# Supplementary Note: Stepwise Mutation of an Antibody Fv Directed at CorC

## The covered surface and the starting antibody

The antibody covers a patch of the bacterial magnesium and cobalt efflux protein CorC where an exposed strand and its flanking loop lie close to the tail of the chain. The patch is mixed in character: nonpolar side chains sit beside both acidic and basic ones. The sequence used here may be one domain of the full protein.

Target sequence: MSSSSGEIEDEYDEEEDIDFRQLSRHTWTVRALASIEDFNDAFDTHFSDEEVDTIGGLVMQAFGHLPARGESIDIDGYQFKVAMADSRRIIQVHVKLPDDAPQPKLEE

Starting antibody, heavy and light variable domains: VH: EVQLVESGGGLVQPGGSLRLSCVASGLTDDTLAMSWVRQAPGKGLEWVSAIIVNVDKTYYSDSVKGRFTISRDSSMNTLYLQMDSLRVEDTAVYFCARGLDLILRKNRLIPGGLDYWGQGTLVTVSS VL: QSVVTQPPSVSAAPGQKVTISCSGGSFDDGDYFVSWYQQLPGTAPKLLIYDNSKRASGIPDRFSGSKSGTSATLDITGLQTGDEADYYCGTNGDGSSFWVFGGGTKLTVL

No laboratory measurement supports what follows: the structures are computed, and each effect is called from a structure prediction model's own rating of the interface. Residues are numbered sequentially along each chain, not by an antibody numbering scheme.

In the starting model, the heavy chain does most of the work. Its third CDR loop runs along the target strand, with heavy-chain L102 and L104 forming backbone-to-backbone hydrogen bonds with target Q22 and F20. Heavy-chain D101 forms a salt bridge with target R21, and heavy-chain L109 packs on target L106. Heavy-chain L32, in the first CDR loop, covers target Q22, L23 and S24. The light chain contributes at the edge, where F33 meets target I18, D51 pairs with target R21 and K54 pairs with target E15.

Each variant below is compared with the parent, meaning the best design at that point.

## Light-chain F33K

Light-chain F33 lies in the first CDR loop, where its aromatic ring packs on target I18. The mutation replaces that ring with a long, positively charged chain.

The F33K variant's predicted grip on the target is looser than before, and the starting antibody remains the parent. K33 still packs on target I18, but no new salt bridge appears. A likely reason is that a charged side chain suits a nonpolar isoleucine less well than an aromatic one.

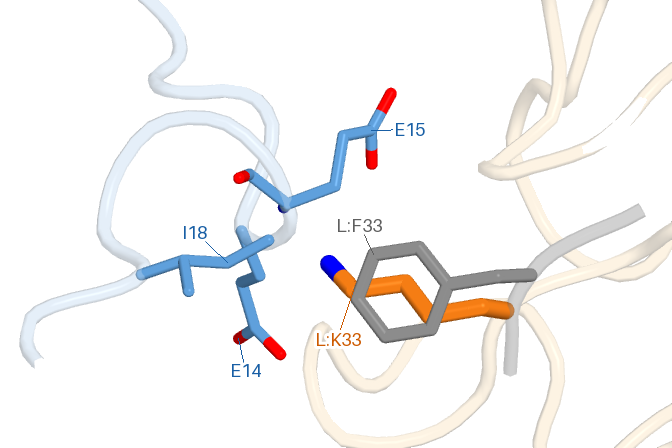
Close-up of light-chain F33K with target residues E14, E15 and I18; the old side chain is gray, the new one orange and the target's residues blue. Only one of the repeated predictions is pictured each time, with dashes for its possible hydrogen bonds; only those that persist from model to model count as bonds in the text.

## Heavy-chain L104Y

Heavy-chain L104 sits in the third CDR loop. Its backbone hydrogen-bonds with the backbone of target F20, and its side chain packs on target F20 and W28. Tyrosine brings a larger, aromatic side chain with a hydroxyl group.

Relative to the parent, L104Y is predicted to favor complex formation with the target, so it is carried forward. Y104 keeps the old contacts and adds packing on target A42, P104 and L106, while its side chain hydrogen-bonds to the backbone of target K105. Nearby, heavy-chain D101 gains packing on target L23, and light-chain K54 loses its salt bridge with target E15. The bigger side chain probably helps by combining wider nonpolar contact with a polar group.

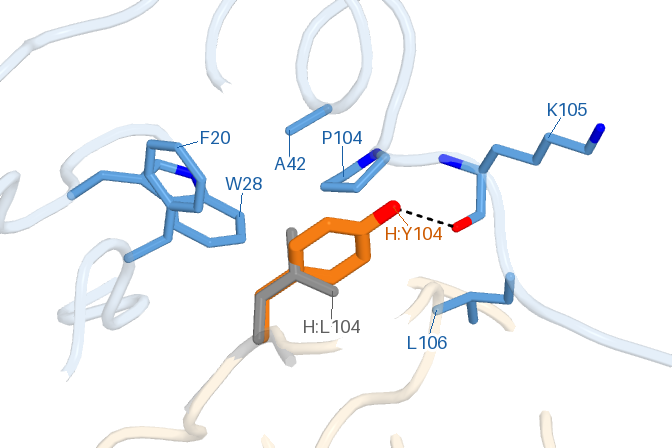
Close-up of heavy-chain L104Y with target residues F20, W28, A42, P104, K105 and L106.

## Heavy-chain D29G, L32F and R105D

Three heavy-chain mutations arrive together. D29, in the first CDR loop, has no steady target contact. L32, in the same loop, packs on target Q22, L23 and S24. R105, in the third loop, hydrogen-bonds through its side chain to the backbone of target D17.

The combined substitution is predicted to reduce affinity for the target by a large margin, and the parent stays. The model gives no binding arrangement reliable enough to read new contacts from. R105D does place a negative charge near acidic target D17, which may contribute, but the three effects cannot be separated.

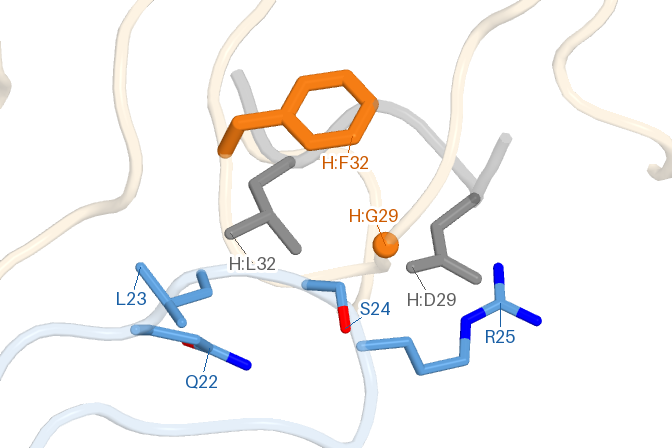
Close-up of heavy-chain L32F and D29G, with the variant laid onto the earlier design's pose, and target residues Q22, L23, S24 and R25.

## Heavy-chain L32T

This variant changes heavy-chain L32 alone. The leucine packs on target Q22, L23 and S24; threonine is shorter and carries a hydroxyl group.

Note on L32T: predicted binding goes down, and the parent is kept. T32 makes only slight contact with target L23. Heavy-chain N54 gains a hydrogen bond to target Q22, which evidently does not compensate in the model. The likely cause is lost nonpolar contact, since threonine is both smaller and more polar.

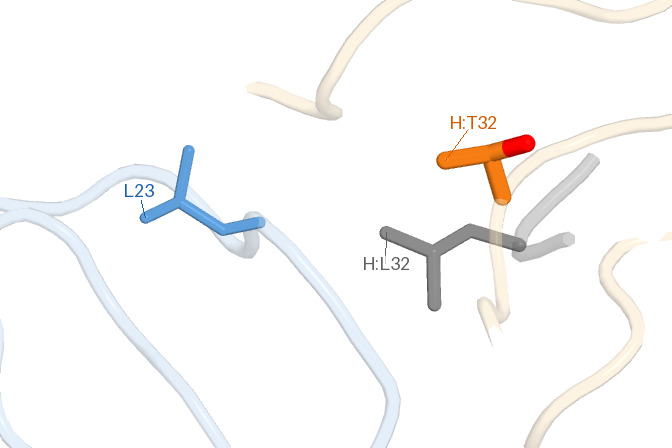
Close-up of heavy-chain L32T, with the old binder laid onto the new pose, and target residue L23.

## Heavy-chain Y104I

The parent's Y104 packs on target F20, W28, A42, P104 and L106. Its side chain hydrogen-bonds to the backbone of target K105, and its own backbone bonds with that of target F20. Isoleucine is nonpolar and branched, without a ring or hydroxyl.

Here's the takeaway for Y104I: predicted binding deteriorates severely. The parent is unchanged. No trustworthy pose emerges, so the new contacts are unknown. Isoleucine cannot supply the tyrosine's side-chain hydrogen bond or its aromatic surface, which plausibly accounts for the loss.

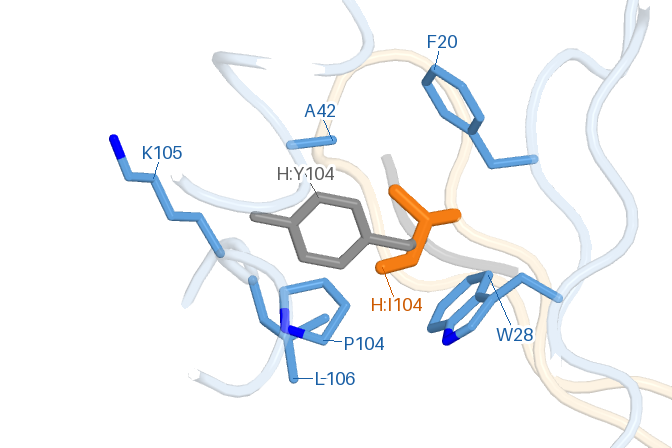
Close-up of heavy-chain Y104I with target residues F20, W28, A42, P104, K105 and L106.

## Heavy-chain Y104V

Valine now replaces the same tyrosine, with the same set of parent contacts at stake: the packing from target F20 across to L106, and the hydrogen bonds to target F20 and K105. Valine is smaller still than isoleucine.

The Y104V variant's predicted grip on the target is far looser than before, and the parent stands. Again the model settles on no dependable pose. The small side chain probably leaves much of the tyrosine's contact area unfilled.

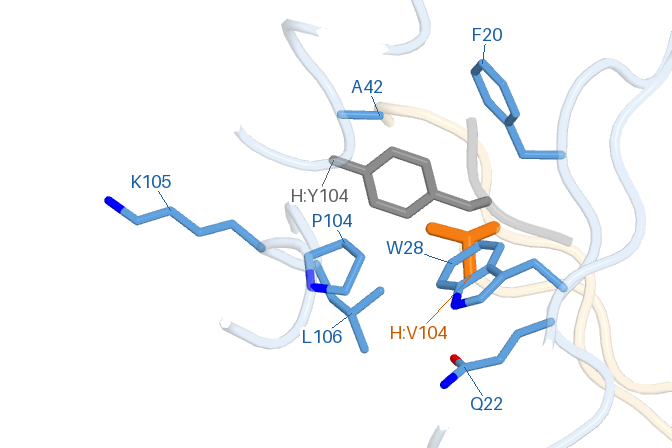
Close-up of heavy-chain Y104V with target residues F20, Q22, W28, A42, P104, K105 and L106.

## Heavy-chain L109I

Heavy-chain L109, late in the third CDR loop, packs on target L106. Isoleucine has the same number of atoms and is similarly nonpolar, but branches closer to the backbone.

Relative to the parent, L109I is predicted to disfavor complex formation with the target strongly, so it is not carried forward. I109 has no steady target contact, and heavy-chain V55 also loses target L106. Heavy-chain Y104 swaps its packing on target F20 and A42 for packing and a hydrogen bond at target Q22, while light-chain K54 regains its salt bridge with target E15. With size and polarity nearly matched, side-chain shape is the likelier cause.

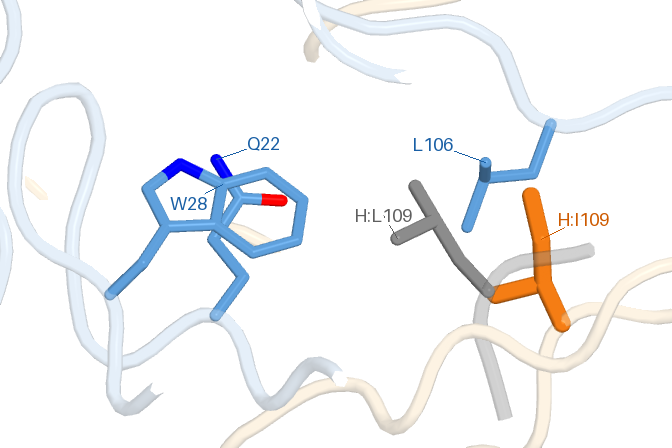
Close-up of heavy-chain L109I with target residues Q22, W28 and L106.

## Heavy-chain N54R, V55T and Y104D

Two of these mutations fall in the second CDR loop, where N54 hydrogen-bonds to target Q103 and V55 packs on target L106. The third replaces Y104, with its broad packing and its bond to the backbone of target K105, by a small, negatively charged residue.

The triple substitution is predicted to reduce affinity for the target greatly, leaving the parent in place. No reliable pose is available. Y104D removes an aromatic side chain from a largely nonpolar setting, a plausible contributor, but the blame cannot be divided among the three.

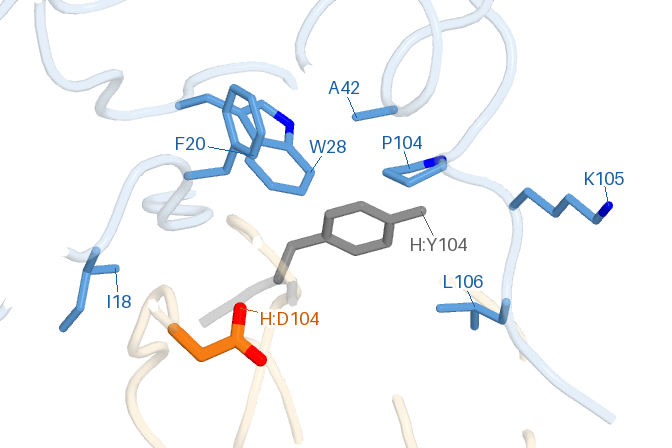
Close-up of heavy-chain Y104D, with the variant laid onto the earlier design's pose, and target residues I18, F20, W28, A42, P104, K105 and L106.

## Heavy-chain N54F

Here N54 changes alone. The asparagine hydrogen-bonds to target Q103; phenylalanine gives up that polar group for an aromatic ring.

Note on N54F: predicted binding goes up, and the mutation joins L104Y in the parent. F54 packs on target R25, and the bond to target Q103 is gone. An aromatic ring can interact favorably with a positively charged arginine, which may explain the gain.

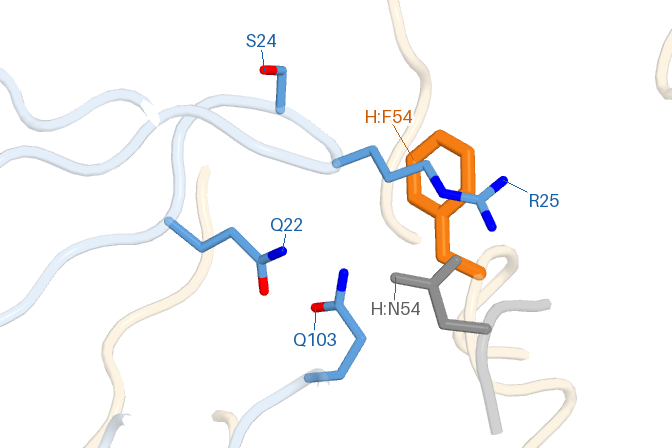
Close-up of heavy-chain N54F with target residues Q22, S24, R25 and Q103.

## Heavy-chain D101A

Heavy-chain D101, early in the third CDR loop, packs on target R21 and L23. Alanine removes its negative charge and shortens the side chain.

Here's the takeaway for D101A: predicted binding deteriorates markedly, and the parent is retained. A101 still packs on target R21 but loses L23, while heavy-chain D29 gains a backbone-to-backbone hydrogen bond with target R25. Losing a negative charge beside a positive arginine is the likely problem, although the parent's model shows packing there rather than a clear salt bridge.

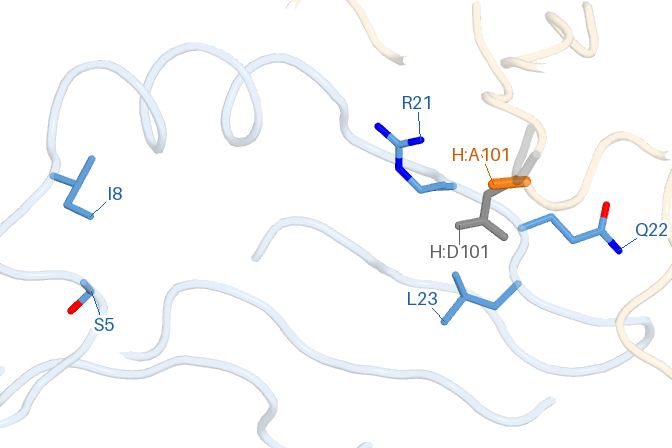
Close-up of heavy-chain D101A with target residues S5, I8, R21, Q22 and L23.

## Heavy-chain Y104L

This mutation restores the starting antibody's leucine at heavy-chain position 104, now alongside F54. The tyrosine it replaces packs on target F20, W28, A42, P104 and L106 and hydrogen-bonds to the backbones of target F20 and K105.

The Y104L variant's predicted grip on the target is much looser than before, so tyrosine stays. L104 keeps the backbone bond with target F20 and packs on target F20, W28 and P104, but loses the rest. Heavy-chain V55 also leaves target Q103, and D101 leaves target L23. The missing side-chain hydrogen bond and reduced contact probably both matter.

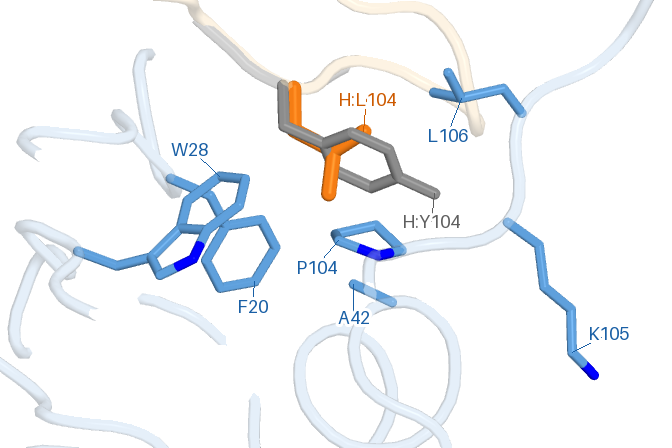
Close-up of heavy-chain Y104L with target residues F20, W28, A42, P104, K105 and L106.

## Heavy-chain T28H, L109I and D115H

L109 packs on target L106, whereas T28 in the first CDR loop and D115 in the third have no steady target contact. All three change at once.

Relative to the parent, the combination is predicted to disfavor complex formation with the target strongly, and it is set aside. The pose shifts. I109 still packs on target L106, and neither histidine finds a steady contact, but heavy-chain D101 loses target L23 and N107 loses target L106. L109I is a plausible contributor given its effect alone in the earlier parent; this variant does not isolate it.

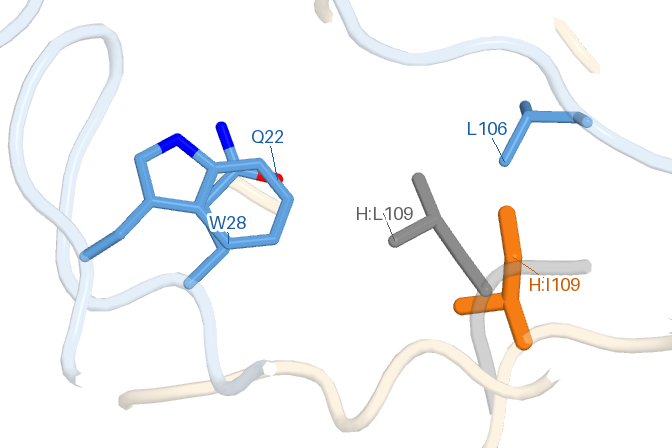
Close-up of heavy-chain L109I with target residues Q22, W28 and L106.

## Heavy-chain R105F

In the current parent, heavy-chain R105 only grazes target D17 and I18. Phenylalanine exchanges its positive charge for an aromatic ring.

The R105F substitution is predicted to reduce affinity for the target by a large margin, and the parent holds. F105 makes no steady target contact. Losing a positive charge near acidic target D17 may contribute, but such slight contacts do not fully explain so large an effect.

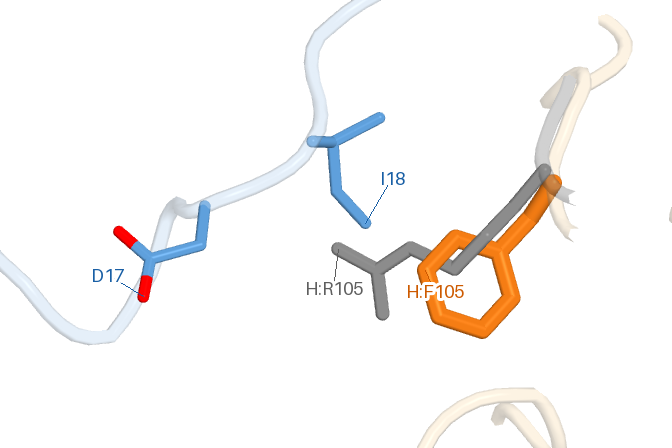
Close-up of heavy-chain R105F with target residues D17 and I18.

## Light-chain S53R

Light-chain S53, in the second CDR loop, has no steady contact with the target. Arginine adds length and positive charge near an acidic stretch.

Note on S53R: predicted binding stays put, and the parent is not changed. R53 forms salt bridges with target D13 and E15. The contacts alone do not show why these bring no net gain.

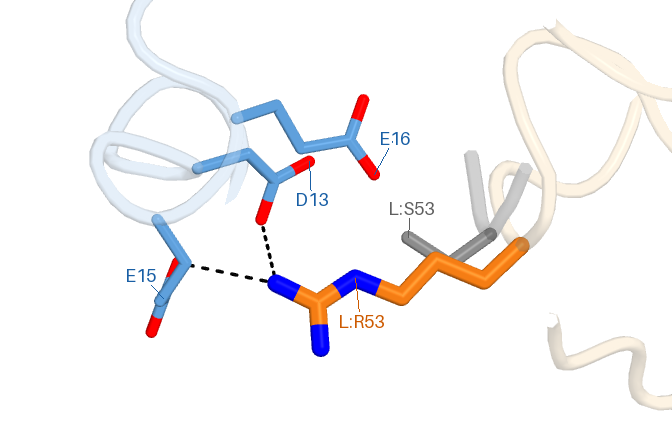
Close-up of light-chain S53R with target residues D13, E15 and E16.

## Heavy-chain K57R and L114F with light-chain F33Y

Heavy-chain K57, in the second CDR loop, lightly touches target L106, E107 and E108. Heavy-chain L114 has no steady target contact. Light-chain F33 packs on target I18, and tyrosine would keep its ring while adding a hydroxyl.

Here's the takeaway for K57R, L114F and F33Y: predicted binding improves, and all three enter the parent. The pose shifts. R57 packs on target L106, and its side chain hydrogen-bonds to the backbone of target E107. Y33 still packs on target I18, F114 has no steady contact, and heavy-chain Y104 gains packing on target K105. R57 shows the clearest new contacts, but the gain belongs to the set.

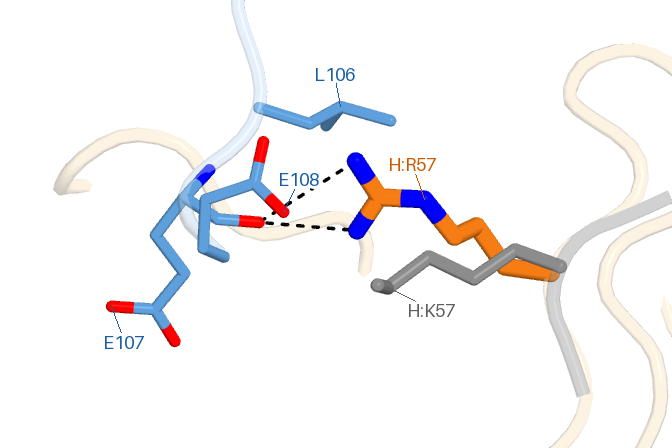
Close-up of heavy-chain K57R with target residues L106, E107 and E108.

## Heavy-chain Y104R

Y104 now packs on target F20, W28, A42, P104, K105 and L106, with its hydrogen bonds to target F20 and K105 intact. Arginine is long and can hydrogen-bond, but is positively charged and lacks an aromatic ring.

The Y104R variant's predicted grip on the target is far looser than before, and the parent remains. No dependable pose is found. A positive charge is probably a poor match for this largely nonpolar pocket, which also has target K105 beside it.

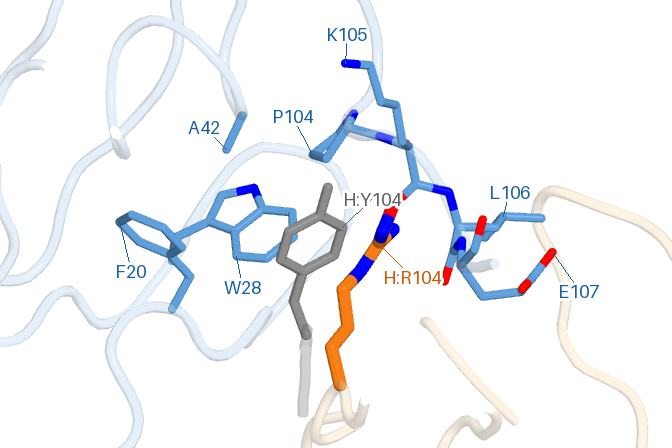
Close-up of heavy-chain Y104R with target residues F20, W28, A42, P104, K105, L106 and E107.

## The final design

The overall best is the variant that introduces K57R, L114F and F33Y on top of L104Y and N54F. It is predicted to be far better than the starting antibody, with a confidently modelled interface.

Final antibody, heavy and light variable domains: VH: EVQLVESGGGLVQPGGSLRLSCVASGLTDDTLAMSWVRQAPGKGLEWVSAIIVFVDRTYYSDSVKGRFTISRDSSMNTLYLQMDSLRVEDTAVYFCARGLDLIYRKNRLIPGGFDYWGQGTLVTVSS VL: QSVVTQPPSVSAAPGQKVTISCSGGSFDDGDYYVSWYQQLPGTAPKLLIYDNSKRASGIPDRFSGSKSGTSATLDITGLQTGDEADYYCGTNGDGSSFWVFGGGTKLTVL

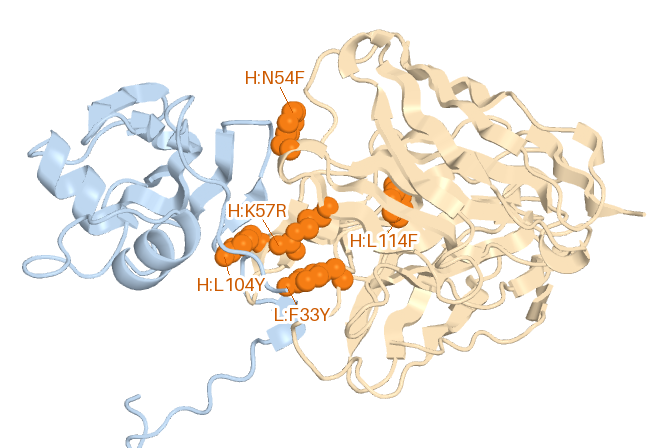
The whole final complex, with the target pale blue, the binder pale orange and the side chains that differ from the start shown as orange spheres.

## What this target wants from a binder

The predictions favor a heavy-chain-led interface centered on position 104. Tyrosine there spans target F20, W28, A42, P104, K105 and L106 and bonds to the backbone of K105. Leucine, isoleucine, valine and arginine each fare far worse in its place, and aspartate fails within a combination. The lesson is to use a large aromatic side chain with a polar group, and to avoid small, purely aliphatic or charged replacements.

Around that center, the predictions favor leucine at heavy-chain 109 against target L106; even isoleucine is heavily penalized. They favor leucine over threonine at heavy-chain 32, facing target Q22, L23 and S24, while phenylalanine there is tested only in a failed combination. An acidic residue at heavy-chain 101 suits target R21, and an aromatic one at heavy-chain 54 suits target R25.

At the edges, the predictions favor keeping arginine at heavy-chain 105, though its contacts are too slight to explain why. Arginine at heavy-chain 57 and tyrosine at light-chain 33 belong to a successful set, so their separate merits remain open; lysine at light-chain 33 is disfavored. Finally, new salt bridges are no guarantee of gain: those from light-chain R53 to target D13 and E15 leave the prediction unchanged.